# Tuning a Minibinder Against a Bacterial Glutaredoxin Family Protein

The starting design was a 78-residue minibinder that laid two helices, its first and fourth, against a bacterial glutaredoxin family protein.

Target sequence: MAQVTVYHQPGCAPCHAVMEYLSRHNVPFTEKNIRTDAQALQELIGLGYSATPVTRIDDQVVLGFDPARLESALRNAGLLS

Starting design: DNEKKIPQLISFLIYNAKELAEKIKKEGEEITFESMVKVLGEDEDSKKIVEEMREMYENSEEFRKLADELIERIKEAQ

Predicted structure:
Amino acid sequence: MAQVTVYHQPGCAPCHAVMEYLSRHNVPFTEKNIRTDAQALQELIGLGYSATPVTRIDDQVVLGFDPARLESALRNAGLLS
Amino acid sequence: DNEKKIPQLISFLIYNAKELAEKIKKEGEEITFESMVKVLGEDEDSKKIVEEMREMYENSEEFRKLADELIERIKEAQ
């Protein structure tokens, strides 16, 4: 089961960039739309964040669209070569 | 209904949070729920959603708790 989750919302261009990045690298992920999913919203705020996207990769967190950090976190989790 | 409204209203604040917080700080004011919705309501297209936010803040403990926690996260991010 994939351990990658993307918290996102409609109209969020960097959210789409993260999800496109993951898709291009064949990384499966769960998307959580904070506008329609109250649990996802509470998770985001409870984790200490106030913006989207937030990408969880196992126990790592990447804020915003940060390709270098995404790559590093994915490699650490064994999801990239 | 309130269960669907809460995430809609809170996520709208999140979507605008960085821009609103920057404007509030530039004006020399504190970041609070009231200052956030005041600045958001300066946009005519947002006045109705701001009225909904104010009503929910007064009448829903669940909304108040999430909004207050969000405000703290926004302040920490500055």

On helix 1, Pro7 rested on target Ala38, Ile10 on target Leu41, and Ile14 on target Ile34 and Ala51. Binder Ser11 met target Ile34 and Arg35, hydrogen bonding to the arginine, while binder Tyr15 lay against target Gln9 and Gly11, hydrogen bonding to the glycine backbone.

On helix 4, Leu66, Glu69 and Leu70 touched target Gln42, Ile45 and Ser50, respectively. Binder Arg73 leaned on target Gly48 and hydrogen bonded to the backbone of target Ile45.

Nothing here was measured: the structures were predicted, and each effect came from a computed rating of the interface. Every mutant was built on the current lead, initially the starting design.

## 1. Ile14 to Val and Leu70 to Tyr

Changing Ile14 to Val and Leu70 to Tyr gave a mutant that scored far below the starting design. It had no reliable predicted placement, so we can only reason from the old contacts. Valine may have offered too little to target Ile34 and Ala51, or tyrosine may have crowded target Ser50.

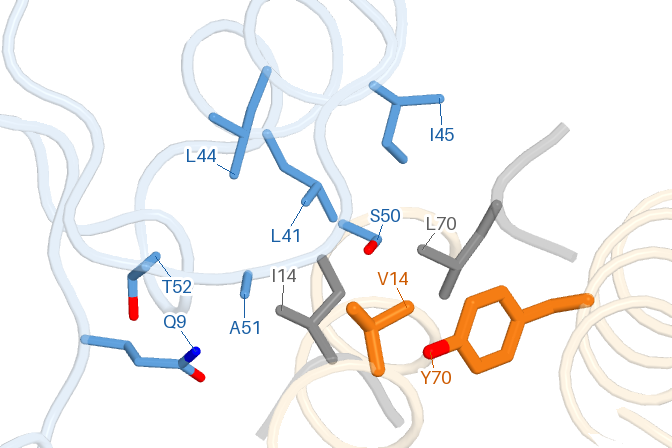
Ile14 to Val and Leu70 to Tyr, old side chains in gray and new in orange, with target residues including Ile45, Ser50 and Ala51 in blue. Each close-up shows one of several predicted models, with close polar atoms joined by dashes; the text goes by what most predictions agree on, which may be fewer bonds.

## 2. Glu69 to Lys and Leu70 to Met

With Glu69 to Lys and Leu70 to Met, the design also scored far below the current lead. The original residues had rested on target Ile45 and Ser50, but the mutant's position was uncertain. A charge reversal came together with a more flexible side chain, and this pair alone could not separate their effects.

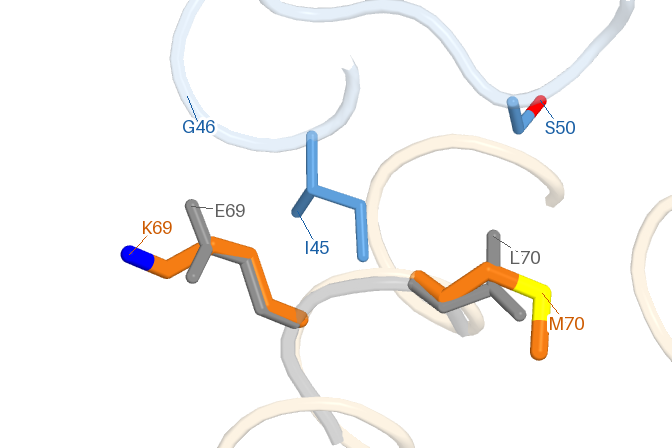
Glu69 to Lys and Leu70 to Met, with target Ile45, Gly46 and Ser50.

## 3. Phe12 to Ile and Ile14 to Met

Next came Phe12 to Ile with Ile14 to Met, which fell far below the current lead. No convincing complex emerged. Binder Phe12 had lacked a consistent contact, whereas Ile14 had sat on target Ile34 and Ala51. That made the loss of isoleucine's branched shape the likelier cause, though an unproven one.

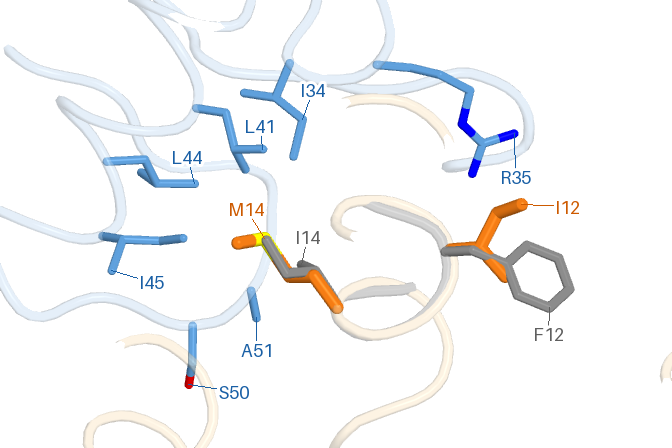
Phe12 to Ile and Ile14 to Met, with target Ile34, Arg35 and Ala51.

## 4. Glu69 to Lys

On its own, Glu69 to Lys scored above the starting design and became the current lead. Lysine lay against target Ile45 just as glutamate had. Its longer hydrocarbon stem or positive charge may have suited the site, but no new contact explained the gain. Looking back, this pointed to Leu70 to Met as the trouble in mutant 2.

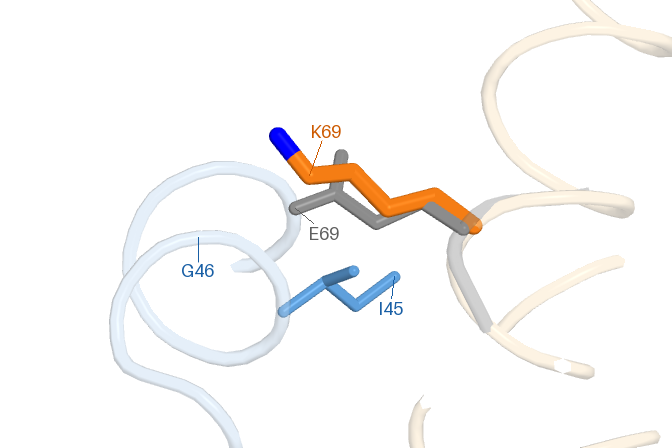
Glu69 to Lys, with target Ile45 and Gly46.

## 5. Phe12 to Tyr

Phe12 to Tyr scored about level with the current lead and was not kept. Phenylalanine had only grazed target Arg35, and tyrosine found no regular partner. At this fringe of the interface, an extra hydroxyl apparently mattered little.

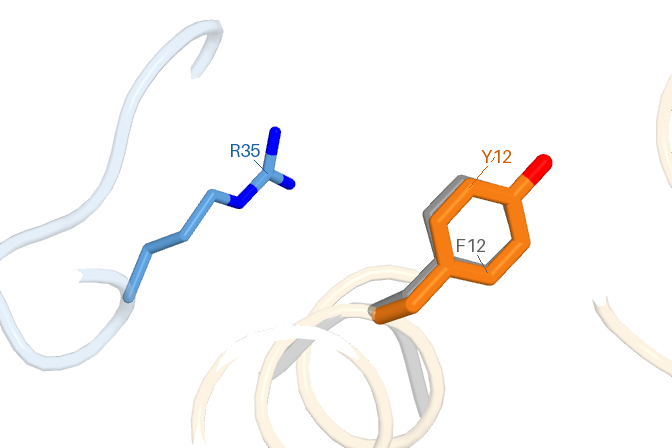
Phe12 to Tyr, with target Arg35.

## 6. Pro7 to Gln

Pro7 to Gln put the design far below the current lead. Proline had simply rested on target Ala38. Glutamine touched target Arg35, Ala38 and Leu41 and hydrogen bonded to the target backbone at Ile34 and Asp37. Those contacts did not explain the loss, and they carried a lesson: a busier interface need not score higher.

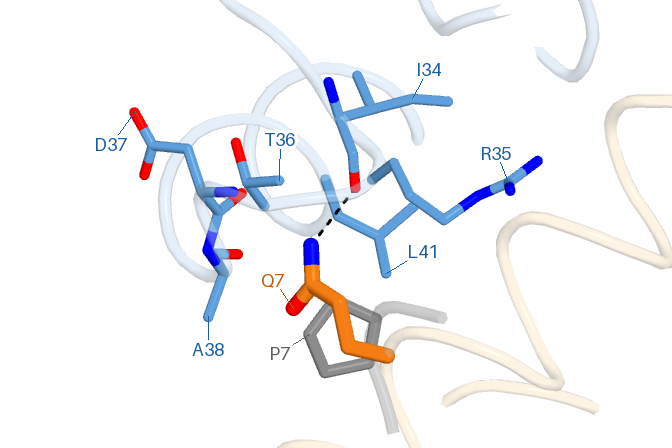
Pro7 to Gln, with target Ile34, Arg35, Asp37, Ala38 and Leu41.

## 7. Gln8 to His and Ser11 to Arg

Together, Gln8 to His and Ser11 to Arg scored far below the current lead. The binder could no longer be placed with confidence. Its Gln8 had merely brushed target Arg35, while its small Ser11 had fitted against target Ile34 and hydrogen bonded to target Arg35. A bulky positive residue there plausibly brought crowding and repulsion, although the histidine may have contributed.

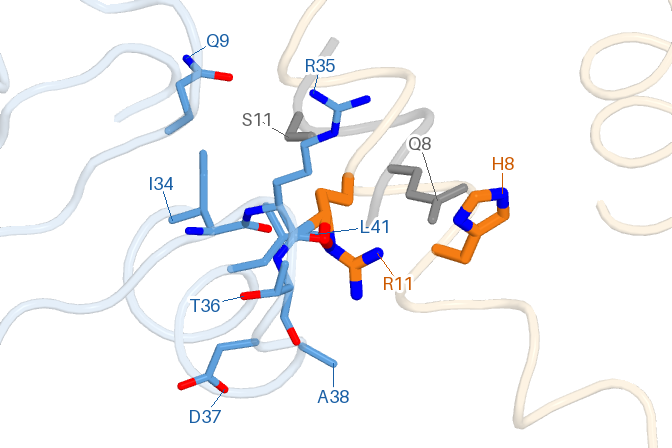
Gln8 to His and Ser11 to Arg, with target Gln9, Ile34 and Arg35.

## 8. Tyr15 to Phe and Arg73 to Lys

The mutant carrying Tyr15 to Phe and Arg73 to Lys landed far below the current lead. Phenylalanine stayed on target Gln9 and Gly11 and added target Cys12, but lost tyrosine's hydrogen bond. Lysine still touched target Gly48, but lost arginine's bonds to the backbone of target Ile45 and Gly46. Both mutations removed hydrogen bonds, so this mutant alone could not settle which mattered.

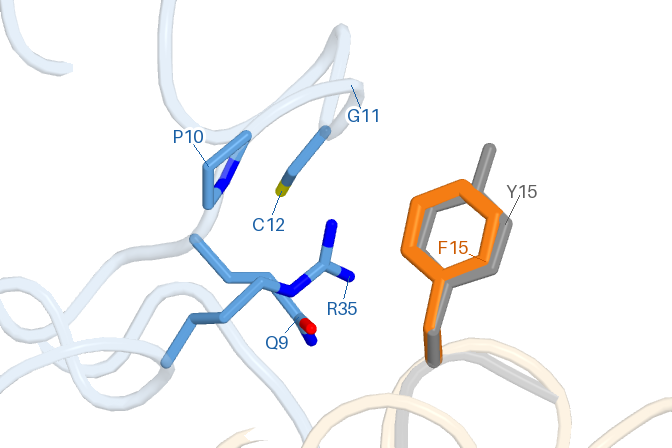
Tyr15 to Phe, with target Gln9, Gly11 and Cys12.

## 9. Lys69 to Met

Lys69 to Met roughly tied with the current lead, so lysine stayed. Methionine kept the contact with target Ile45, and binder Arg73 picked up target Tyr49. Because a neutral side chain did about as well, the earlier gain probably owed more to removing glutamate or adding nonpolar surface than to positive charge.

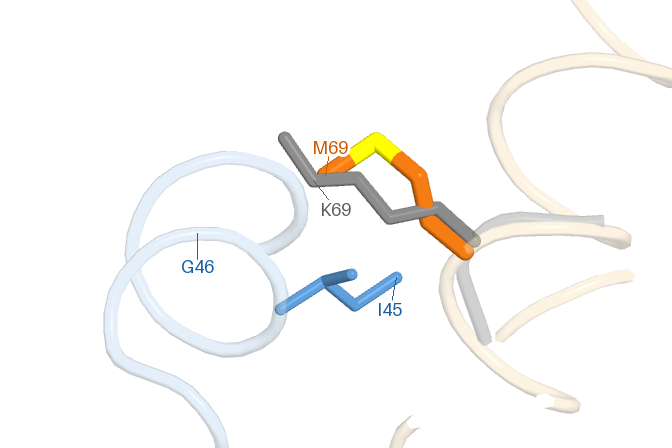
Lys69 to Met, with target Ile45 and Gly46.

## 10. Arg73 to Asp and Ile74 to Glu

Combining Arg73 to Asp with Ile74 to Glu sent the score far below the current lead's. The predicted arrangement was unreliable. Aspartate's short side chain could not have donated arginine's hydrogen bonds to the backbone of target Ile45 and Gly46, a likely cost. Glutamate also put a charge where isoleucine had skimmed target Ser50.

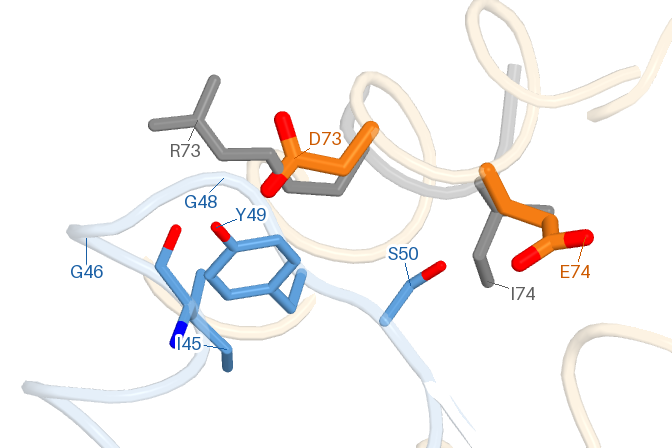
Arg73 to Asp and Ile74 to Glu, overlaid on the earlier design's pose, with target Ile45, Gly46, Gly48 and Ser50.

## 11. Gln8 to Glu and Tyr15 to Phe

Gln8 to Glu with Tyr15 to Phe scored above the current lead, and both were carried forward alongside Lys69. Phenylalanine again gave up the hydrogen bond to target Gly11 and lay across target Gln9, Gly11 and Cys12. Glutamate, like glutamine, hardly reached target Arg35, though their opposite charges may have helped.

Neither mutation could take sole credit. Still, the tyrosine hydroxyl was dispensable here, which cast suspicion on Arg73 to Lys in mutant 8.

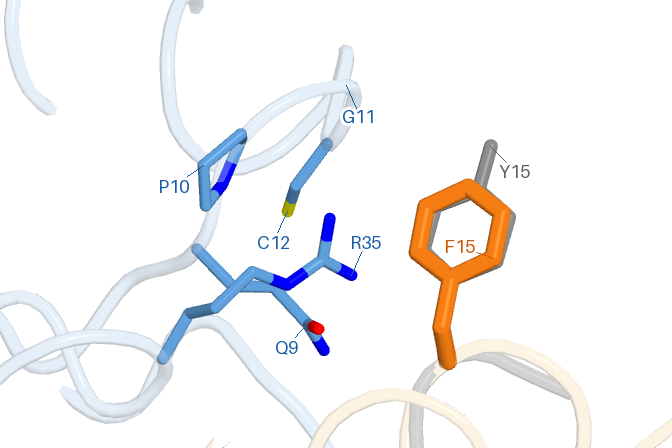
Tyr15 to Phe, with target Gln9, Gly11, Cys12 and Arg35.

## 12. Ile14 to Asp and Glu62 to Arg

After Ile14 to Asp and Glu62 to Arg, the design scored far below the current lead. Its placement was doubtful. Binder Ile14 had nestled among target Ile34, Ile45 and Ala51, while binder Glu62 had only brushed target Gln42. Putting a carboxylate among nonpolar side chains was probably the larger penalty.

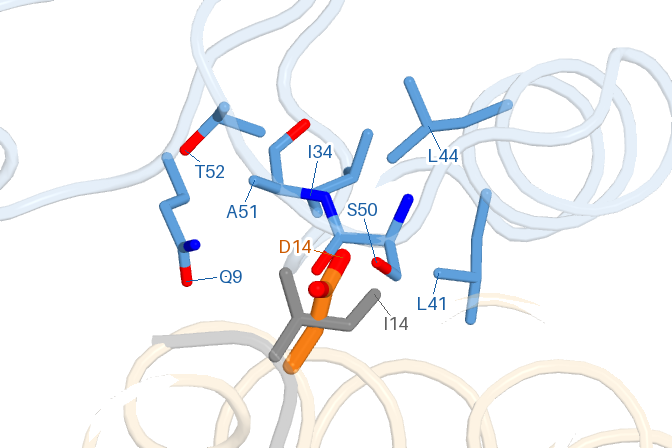
Ile14 to Asp, overlaid on the earlier design's pose, with target Ile34, Leu41 and Ala51.

## 13. Glu62 to Ile

Glu62 to Ile came in below the current lead. Glutamate's glancing contact with target Gln42 disappeared, and isoleucine made no lasting one. Perhaps this edge position preferred a polar residue, but so faint a contact explained little.

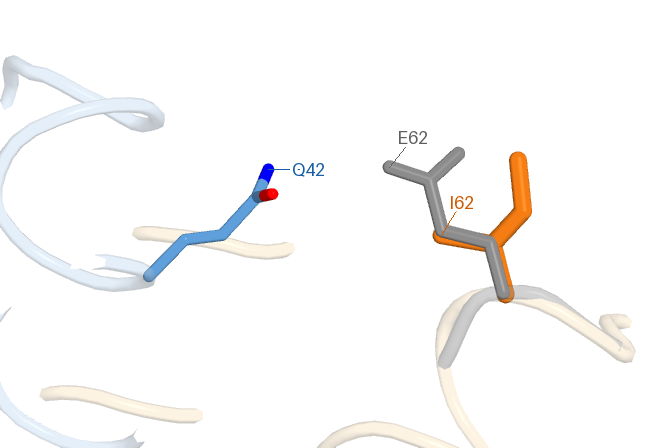
Glu62 to Ile, with target Gln42.

## 14. Pro7 to Lys and Arg73 to Lys

The pairing of Pro7 to Lys and Arg73 to Lys scored far below the current lead. It gave no trustworthy pose. Proline had sat on target Ala38, and arginine had bonded to the backbone of target Ile45 while touching target Gly48 and Tyr49. Earlier mutants had implicated both positions, so either could have been responsible.

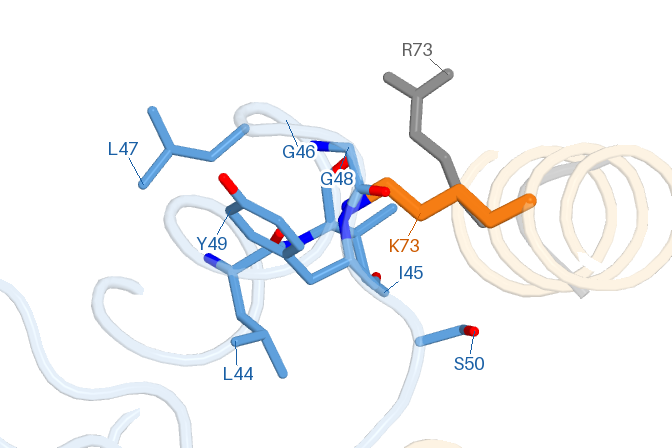
Arg73 to Lys, overlaid on the earlier design's pose, with target Ile45, Gly46, Gly48 and Tyr49.

## 15. Asp1 to Ser and Ser60 to Asn

Asp1 to Ser and Ser60 to Asn lifted the design above the current lead, and both were kept. These residues lay in binder loops, without persistent target contacts before or after. An effect on the binder's own shape or charge was possible, but the contacts offered no explanation.

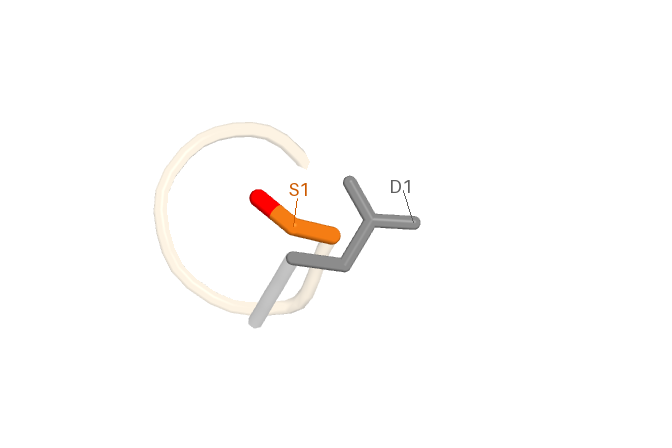
Asp1 to Ser, with no target residue near enough to draw.

## 16. Ile14 to Lys

With Ile14 to Lys, the mutant scored far below the current lead. The prediction could not seat it reliably. This time position 14 changed alone, so the loss belonged to it. The nonpolar patch of target Ile34, Ile45 and Ala51, where isoleucine had sat, presumably could not accommodate a long, charged side chain.

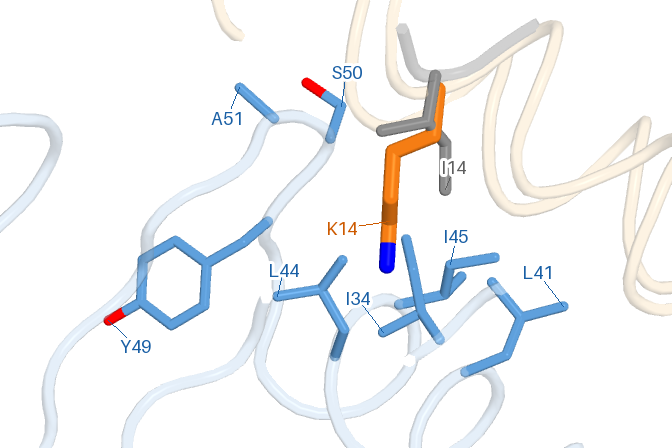
Ile14 to Lys, overlaid on the earlier design's pose, with target Ile34, Ile45 and Ala51.

## 17. Pro7 to Val and Phe15 to His

Pro7 to Val plus Phe15 to His scored far below the current lead. Valine reached beyond target Ala38 to target Arg35 and Leu41. Elsewhere, binder Glu3 met target Ala38, and binder Ser11 gained a hydrogen bond to target Arg35. Histidine kept target Gln9 and Gly11 but lost target Cys12. Giving up rigid proline, introducing a more polar ring, or both may have outweighed the additions.

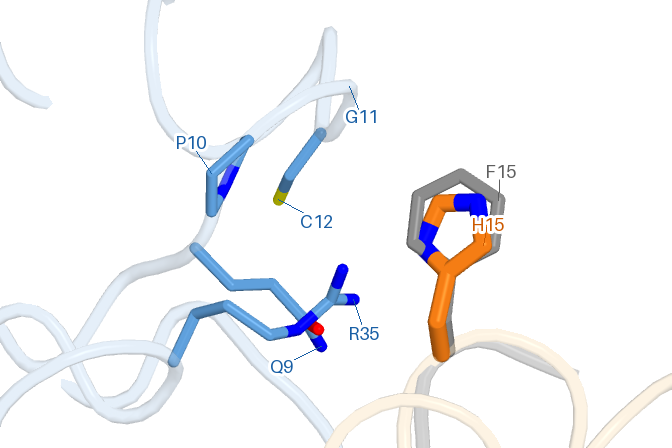
Phe15 to His, with target Gln9, Gly11 and Cys12.

## The final design and what this target wanted

Mutant 15 was the overall best and scored far above the start. It carried Asp1 to Ser, Gln8 to Glu, Tyr15 to Phe, Ser60 to Asn and Glu69 to Lys, and its interface was predicted with confidence.

Final design: SNEKKIPELISFLIFNAKELAEKIKKEGEEITFESMVKVLGEDEDSKKIVEEMREMYENNEEFRKLADKLIERIKEAQ

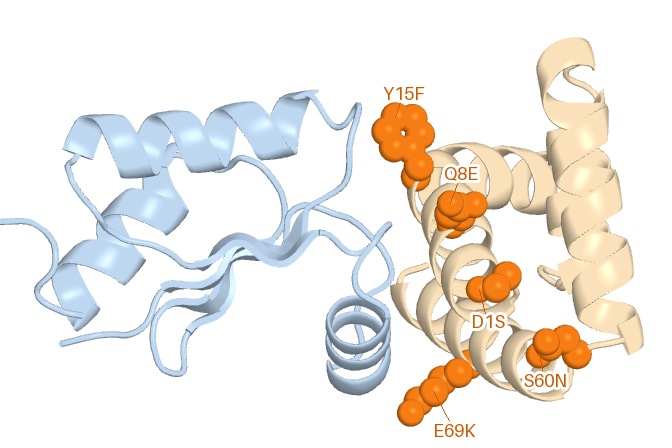
The whole final complex, target in pale blue and binder in pale orange, with side chains that differ from the start as orange spheres.

So what did the predictions favor? On binder helix 1, they favored branched, nonpolar Ile14 against target Ile34, Ile45 and Ala51. Around it sat compact Pro7 on target Ala38, small Ser11 beside target Ile34 and Arg35, and aromatic Phe15, adopted together with Glu8, across target Gln9, Gly11 and Cys12.

On binder helix 4, they favored Arg73 bonding to the backbone of target Ile45 and Gly46, Leu70 on target Ser50, and lysine or methionine at position 69 against target Ile45. The evidence for binder positions 11, 15, 70 and 73 came only from paired mutations. Binder Ile10 and Leu66 supplied nonpolar contacts around target Leu41 but were never varied.

The predictions argued against charge at binder position 14, glutamate at 69, isoleucine at 62 and replacing Pro7, and more tentatively against bulk at 11 or even conservative swaps at 14, 70 and 73. They favored preserving a close nonpolar fit and arginine's backbone hydrogen bonds over simply adding contacts.